# Side-chain substitutions in a minibinder against an Acrididae lysozyme

The target is a lysozyme from Acrididae, the grasshopper family. The binding site combines helical surfaces with adjoining loops, and a 69-residue, two-helix minibinder lies across it.

Target sequence: MATTARHLTPLLLLIVSPFAASQGEGLVVSEQCLHCLCVANGCDTEKVCGDGERNCGPFQISEPFWVDAYKPVIPGDLPTDLRAFQRCADDIFCSAKAVEAYMGRFPKDCNGDGSVDCMDFMLIHQHGPGACGGDRTVAPVLRFIACWNSIKEANSTTQTLPS

Starting binder: NWERDFLYLMLKWYPKAIKRLKKIKKKLEESGENDEEKIKRYDRAIKYYEKKYKEAKKKFEKIEKKLKQ

Computed backbone of the complex, before any changes:
């Protein structure tokens, strides 16, 4: 039936990507997109999430965000383990999986361009899906725009190379 | 080159992730709450990350070689 239509072909991993397990079927959040989402949020892999911190890790996810993403865990943990959220948030692979799961659950065309793309994922991350048409002048969104434009410029330059 | 930069980040992260998992496993073994199944899960996770680290390193070296040509 419809649920068998699946996206459950997570197997392929053409490249060494920390996100390979979640891609393949309807690759909603690309590797390039995850890179810029990380950059936008600081991509800090050195800081350890403390008790009481609202947002943690390279993607700056919150515990409610993690719960909505179906509580992914680092290898070895269970979702019910003490500090499972903090360990996942600090782990770039686990938190990337949380981002992918969240965006797959709550897609929205935040910028009104007719499709759901990486800019929308940034806005959903920043403001939540209900308010994602909001302020684009905050620093994380500006950092995302710079990163994403840099990727787009590189792709365009490659295609238009003069002989 | 965003792919090269992202692989470089992963190469910095995998050893830290492995070290963290080993530390958690060691604390679990020392606590006296020795849950054999949980320890086995951490062992499998460590082996998994060690394998992914080797794969990332090979790919990074391949990309680095091509960029220097």
């Amino acid at each position: 039936m419809a649920t068998t239509a699946r996206h459950l072909t997570p197997l392929l991993l053409l490249i060494v990507s920390p996100f390979a397990a979640s891609q393949g079927e309807g690759l909603v959040v690309s590797e390039q997109c995850l890179h810029c989402l990380c950059v936008a949020n600081g991509c800090d892999t050195e800081k350890v999430c403390g008790d009481g911190e609202r947002n943690c890790g390279p993607f700056q996810i919150s515990e409610p965000f993690w719960v909505d993403a179906y509580k992914p865990v680092i290898p070895g943990d269970l979702p019910t383990d003490l500090r499972a959220f903090q360990r996942c948030a600090d782990d770039i692979f686990c938190s990337a999986k949380a981002v992918e799961a969240y965006m797959g659950r709550f897609p929205k065309d935040c910028n009104g361009d007719g499709s759901v793309d990486c800019m929308d994922f940034m806005l959903i991350h920043q403001h939540g899906p209900g308010a994602c048409g909001g302020d684009r002048t905050v620093a994380p969104v500006l950092r995302f725009i710079a990163c994403w434009n840099s990727i787009k410029e590189a792709n365009s330059t490659t295609q238009t190379l003069p002989s | 080159n965003w792919e090269r930069d992202f692989l470089y980040l992963m190469l910095k992260w995998y050893p830290k992730a492995i070290k963290r998992l080993k530390k958690i496993k060691k604390k679990l073994e020392e606590s006296g709450e020795n849950d054999e199944e949980k320890i086995k899960r951490y062992d499998r996770a460590i082996k998994y990350y060690e394998k992914k680290y080797k794969e990332a390193k090979k790919k990074f070296e391949k990309i680095e070689k091509k960029l220097k040509q």

All structures and binding effects described here are computed rather than measured. Each mutant is built from, and compared with, the best design so far, called the reference.

## Arg41Lys

Arg41, in the binder's second helix, hydrogen-bonds to the backbone of target Gly76 and packs against Gly76 and Leu78. Lysine here is predicted to destabilize the complex, and the starting design remains the reference. The mutant has no reliable pose, but this loop contact may depend on arginine's longer reach and broad guanidinium group.

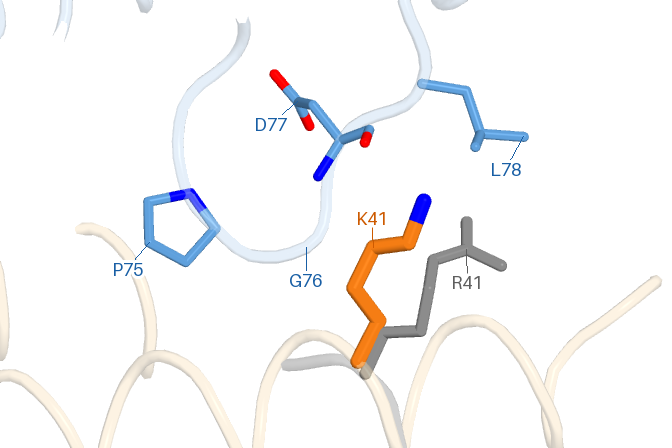
Arg41Lys overlaid on the earlier pose near target Gly76 and Leu78, with the old side chain gray, the new one orange and target residues blue. These views use one predicted model apiece and draw its polar contacts as dashes; the description keeps to bonds found in a majority of the models.

## Lys16His + Lys38Asn + Tyr49Glu

Binder Lys16 forms a salt bridge with target Glu46, Lys38 grazes Asp81, and Tyr49 packs on Pro75 while hydrogen-bonding to Asp91. If the binder takes on these substitutions, its engagement will likely be impaired, so they are dropped. No dependable pose emerges. Removing two positive charges and adding a negative one plausibly suits this acidic surface poorly.

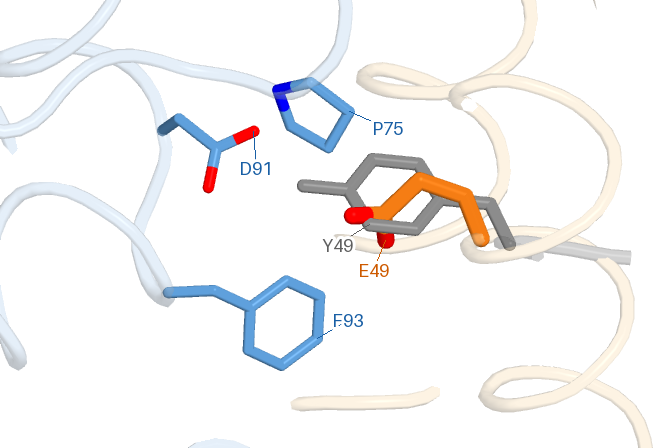
Tyr49Glu overlaid on the earlier pose beside target Pro75, Asp91 and Phe93.

## Tyr14Val

Tyr14, in the binder's first helix, rests against target Phe93. If it were replaced by valine, binding would probably be greatly improved, and this mutant becomes the reference. Val14 still touches Phe93, but the binder shifts. A compact hydrophobic side chain may let the helix settle more comfortably against that ring.

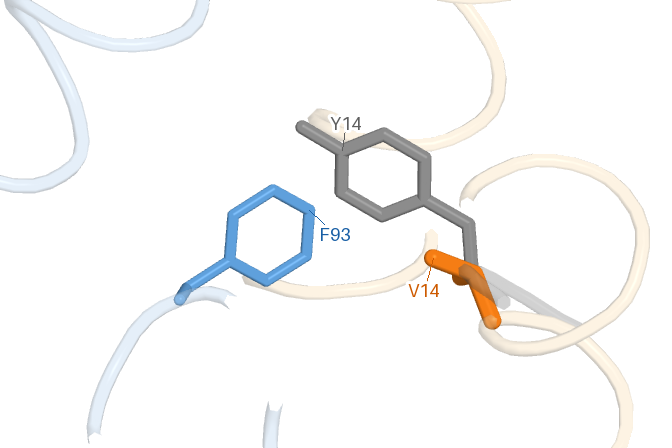
Tyr14Val beside target Phe93.

## Lys12Pro + Arg20Trp + Arg41Tyr

Binder Lys12 brushes target Glu46, and Arg20 has no stable partner. Arg41 retains its loop contacts and now also pairs with Asp81. The substitutions make predicted binding much weaker and are discarded. The pose is uncertain; proline may disrupt the first helix, and tyrosine cannot sustain a salt bridge, but these effects cannot be separated.

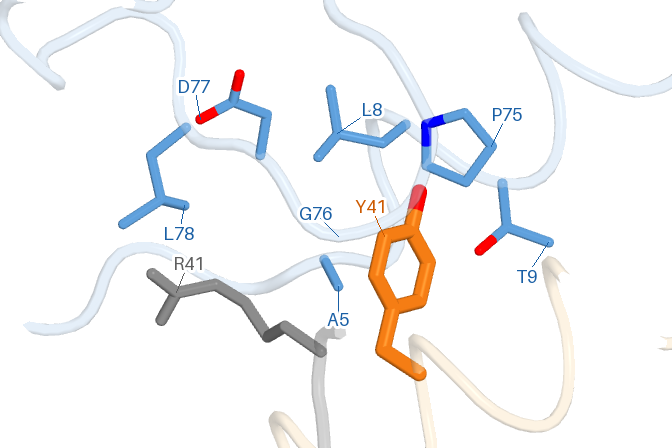
Arg41Tyr near target Pro75, Gly76, Asp77 and Leu78.

## Leu9Ile + Met10Lys + Ile63Val

Binder Leu9 packs on target Thr45 and Ile92, Met10 touches Phe93, and Ile63 makes no steady contact. Judged against the reference, the mutant confers greatly improved predicted binding, and all three substitutions are carried forward.

In the shifted pose, Ile9 meets Cys43, while Lys10 packs on Ile92 and Phe93 and forms a salt bridge with Glu31. Val63 remains uninvolved, and binder Arg20 approaches the like-charged target Arg87. Lysine's hydrocarbon stem and charged tip seem suited to a hydrophobic patch bordered by an acid, although its contribution is not isolated.

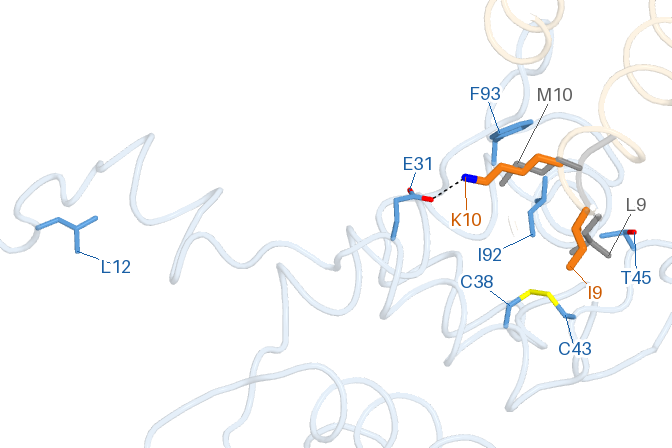
Met10Lys and Leu9Ile among target Glu31, Cys43, Thr45, Ile92 and Phe93.

## Arg41Lys + Lys58Glu

Binder Arg41 now only skims target Leu78, and Lys58 has no lasting contact. The pair is likely an improvement, and the mutant becomes the reference. Lys41 lightly touches Gly76, Glu58 has no partner, and binder Tyr49 leaves Phe93. The Arg20–Arg87 approach also disappears, which may relieve repulsion. Arg41Lys is unfavorable in the starting design, but arginine has since lost its hydrogen bond, so replacing it presumably costs less.

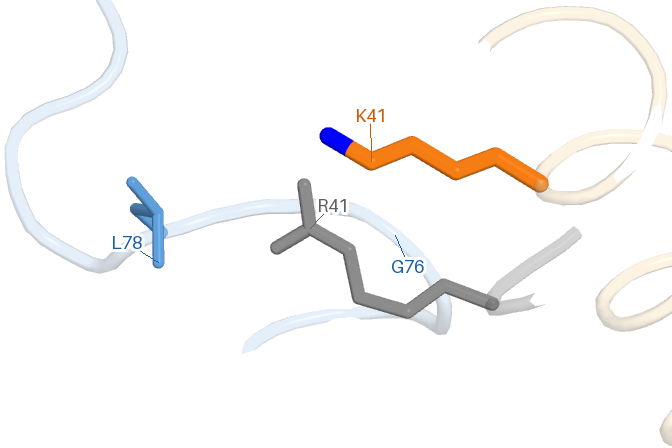
Arg41Lys near target Gly76 and Leu78.

## Phe6Leu + Tyr49Phe

Binder Phe6 lies against target Leu34, His35 and Cys38, while Tyr49 packs on Pro75 and Asp91 and hydrogen-bonds to the latter. The computed outcome is a strongly destabilized complex, and neither substitution is kept. No trustworthy pose is available. Leucine offers less packing surface and phenylalanine lacks the hydroxyl, so either could be responsible.

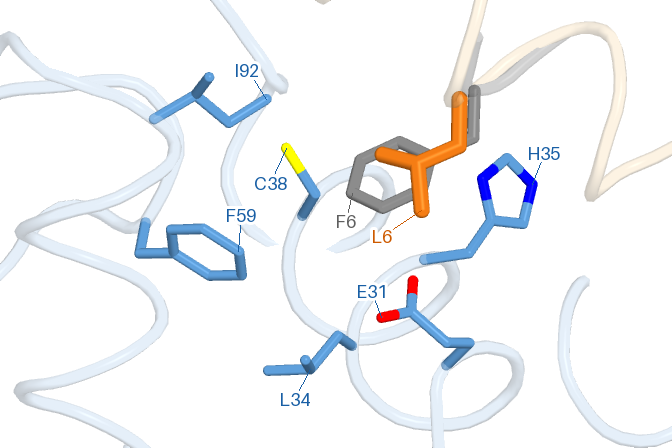
Phe6Leu near target Leu34, His35 and Cys38.

## Trp13Gln + Lys16Arg + Lys51Glu

Binder Trp13 spans target Thr45, Asp91, Ile92 and Phe93; Lys16 pairs with Glu46, and Lys51 has no regular partner. With these substitutions, engagement will likely be impaired, and the reference stands. Arg16 keeps the salt bridge and Glu51 makes no contact. Gln13 gains backbone hydrogen bonds to Asp90 and Ile92 but loses Phe93, suggesting that polar contacts may not replace the indole's broad packing.

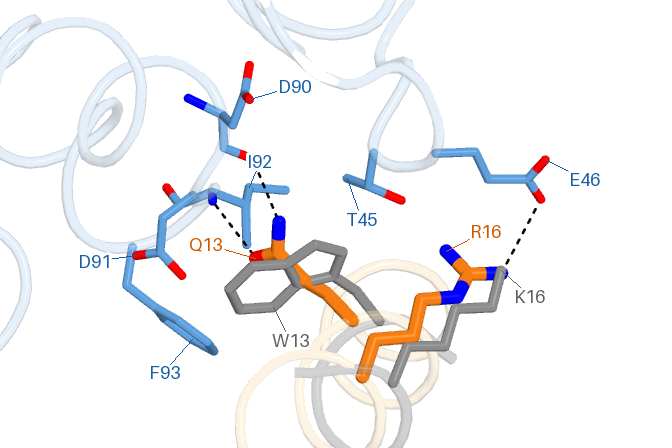
Trp13Gln and Lys16Arg beside target Thr45, Glu46 and Asp90 through Phe93.

## Ala45Tyr + Lys62Glu

Binder Ala45 just reaches target Pro75, and Lys62 makes no steady contact. If both substitutions were made, binding would probably be severely compromised, so they are set aside. Glu62 remains free, while Tyr45 packs on Ile74, Gly76 and Asp77 and hydrogen-bonds to Asp77. These added contacts do not explain the loss, though the large ring may crowd the loop.

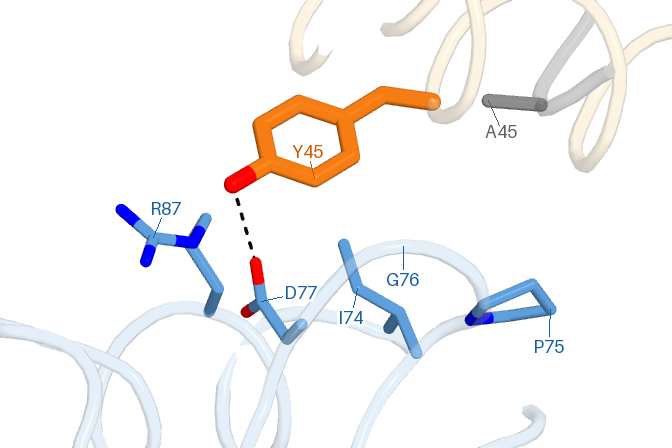
Ala45Tyr against the target loop from Ile74 to Asp77.

## Arg4Glu + Lys62Glu

Neither binder Arg4 nor Lys62 contacts the target consistently. The two charge reversals make predicted binding essentially no different, and the reference is retained. Neither glutamate finds a partner. This tolerance of Lys62Glu points to Ala45Tyr as the likelier cause of the preceding loss.

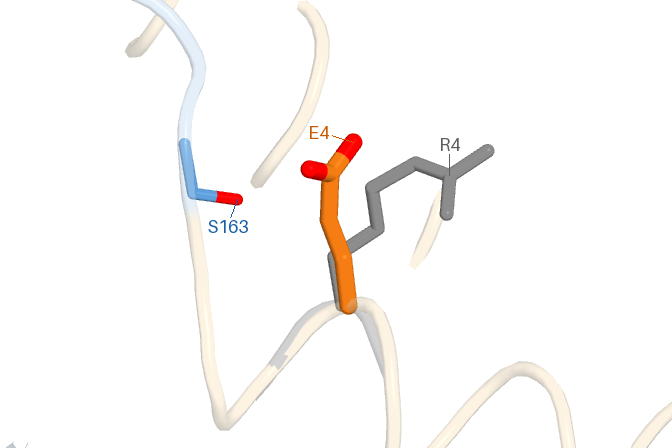
Arg4Glu with target Ser163.

## Lys52Met

Lys52, in the binder's second helix, packs on target Phe93. Relative to the reference, methionine confers sharply diminished predicted binding and is rejected. Met52 still touches Phe93, but the binder moves: Arg20 and Leu21 reach target Ile74 and Pro75, while the Phe6–Cys38 and Lys10–Ile92 contacts and the Lys16–Glu46 salt bridge vanish. Lysine's charge may help set the orientation, since a hydrophobic chain of similar length does not preserve it.

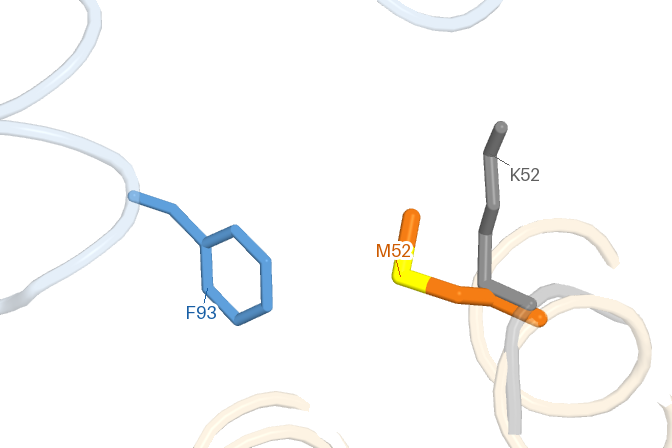
Lys52Met beside target Phe93, with the earlier binder overlaid on the new pose.

## Lys16Arg + Lys52Met + Ala56Ser

Binder Lys16 pairs with target Glu46, Lys52 rests on Phe93, and Ala56 has no stable contact. This combination is likely a major setback and is not adopted. Met52 stays on Phe93, but neither Arg16 nor Ser56 engages the target. The pose shifts, and binder Trp2, Phe6 and Lys10 lose Glu31, Leu34 and Ile92, respectively. Lys52Met could alone account for a loss this large.

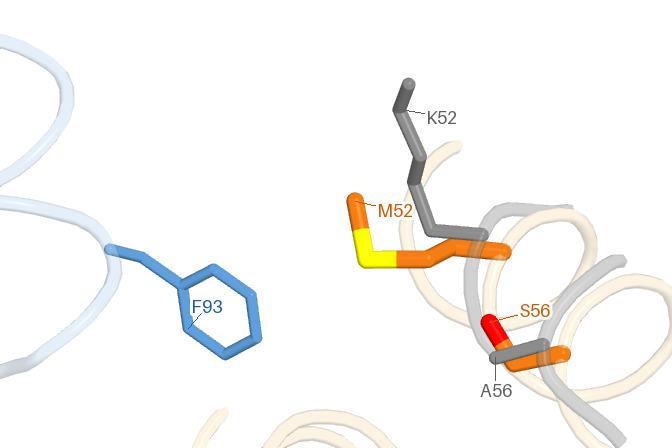
Lys52Met and Ala56Ser with target Phe93, the earlier binder overlaid on the new pose.

## Lys16Arg + Lys51Glu + Lys52Met

Here the binder's Glu46 partner, Lys16, and its Phe93 contact, Lys52, change alongside the unengaged Lys51. The modelled outcome is a greatly destabilized complex, so the reference holds. Met52 keeps Phe93, Arg16 only brushes Thr45 and Glu46, and Glu51 remains free. Binder Phe6 leaves Leu34 and Cys38 as Leu21 and Ile24 move onto Pro75. Every mutant carrying Met52 is thus displaced, strengthening the inference that lysine maintains the pose.

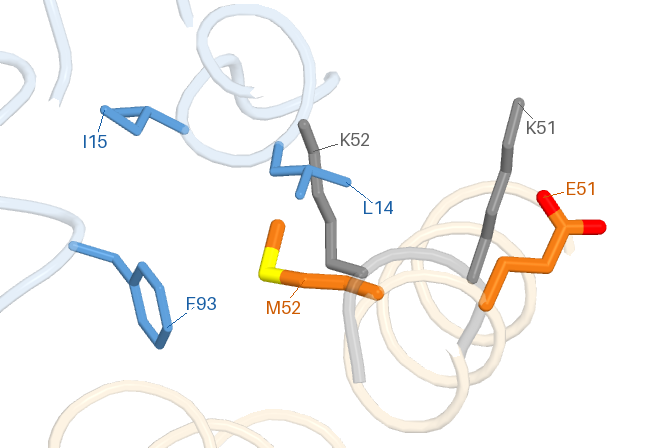
Lys52Met and Lys51Glu with target Leu14, Ile15 and Phe93, the earlier binder overlaid on the new pose.

## Ala45Tyr + Lys66Glu

Binder Ala45 sits at the edge of target Pro75, and Lys66 has no steady partner. If the binder takes on this pair, engagement will likely be impaired, so neither is kept. Tyr45 packs on Pro75 and Gly76, while Glu66 makes no contact. Tyrosine again adds contacts without benefit, consistent with limited room beside the loop.

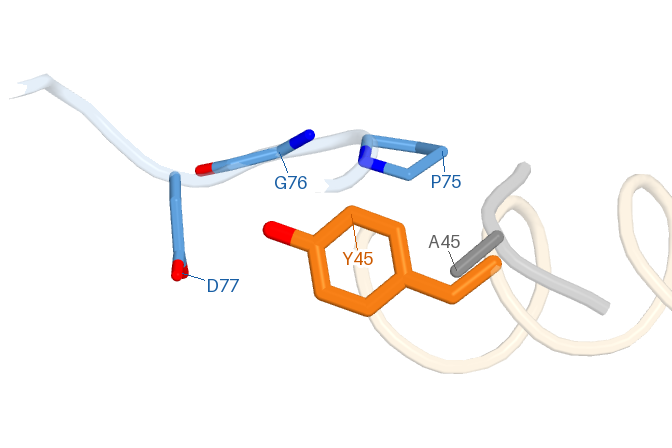
Ala45Tyr beside target Pro75, Gly76 and Asp77.

## Lys10Ile + Trp13Asn

Binder Lys10 links target Glu31, Ile92 and Phe93, and Trp13 covers Thr45 and Asp91 through Phe93. Were both replaced, binding would probably be compromised, and the reference stays. In an altered pose, Ile10 packs on Ile15, Ile92 and Phe93 but cannot form the salt bridge. Asn13, like Gln13, hydrogen-bonds to the Asp90 and Ile92 backbone while losing Phe93. Either the missing charge or the reduced packing could explain the decline.

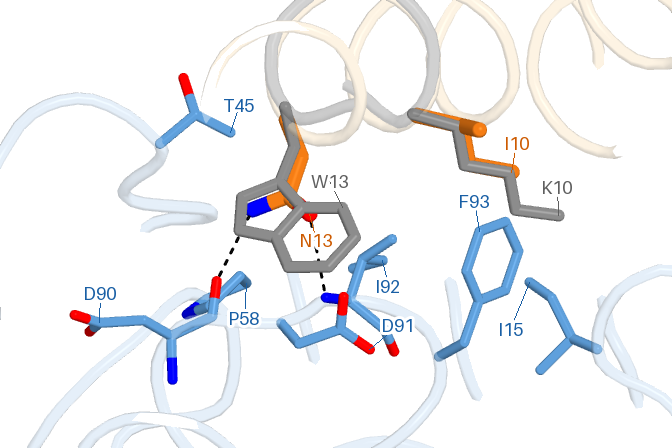
Trp13Asn and Lys10Ile near target Ile15, Thr45 and Asp90 through Phe93, with the earlier binder overlaid on the new pose.

## Trp2Arg + Phe6His + Ala45Glu

Binder Trp2 packs on target Glu31, Gln32, His35 and Ile151, Phe6 on Leu34, His35 and Cys38, and Ala45 lightly on Pro75. These substitutions make predicted binding much weaker and are discarded. The pose cannot be assigned with confidence. Two hydrophobic rings give way to polar groups and an acid is introduced near an acidic loop, any of which may contribute.

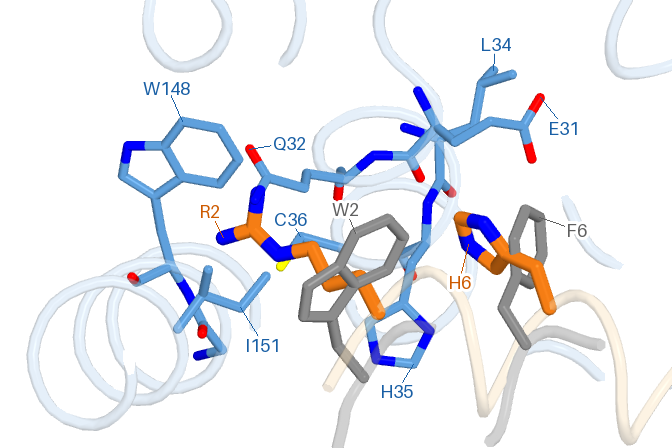
Phe6His and Trp2Arg overlaid on the earlier pose near target Glu31, Gln32, Leu34, His35 and Ile151.

## What the target asks of a binder

The best design carries Leu9Ile + Met10Lys + Tyr14Val + Arg41Lys + Lys58Glu + Ile63Val. It has a confidently modelled interface and is predicted to bind far better than the starting design.

Final binder: NWERDFLYIKLKWVPKAIKRLKKIKKKLEESGENDEEKIKKYDRAIKYYEKKYKEAKEKFEKVEKKLKQ

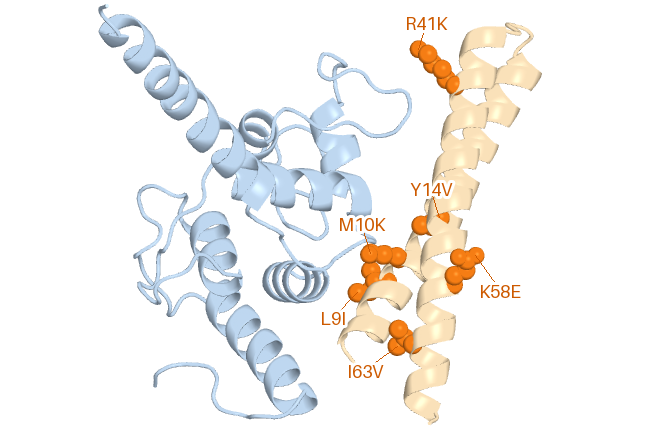
The final complex, with the target pale blue, the binder pale orange and side chains differing from the start as orange spheres.

Along the binder's first helix, the predictions favor large aromatics at positions 2 and 6 against the target's His35 helix, and tryptophan at 13 across Thr45 and Asp91 through Phe93. Between and beside them sit aliphatic residues, Ile9 on Cys43 and Val14 on Phe93, with Lys10 and Lys16 pairing with target Glu31 and Glu46. On the second helix, binder Tyr48 and Tyr49 cover Pro75, Tyr49 hydrogen-bonds to Asp91, and Lys52 lies on Phe93. The evidence is most direct for Val14 and Lys52, each tested alone; the other preferences rest on combined substitutions or modelled contacts.

The predictions argue against methionine at binder position 52, bulk at 14 or 45, smaller polar residues in place of the interface aromatics, and proline within the first helix. Position 41 appears to need arginine only while the pose lets it grip the Gly76 loop. Overall, they favor hydrophobic packing around target Ile92 and Phe93, bordered by positive charges that reach the neighboring acids.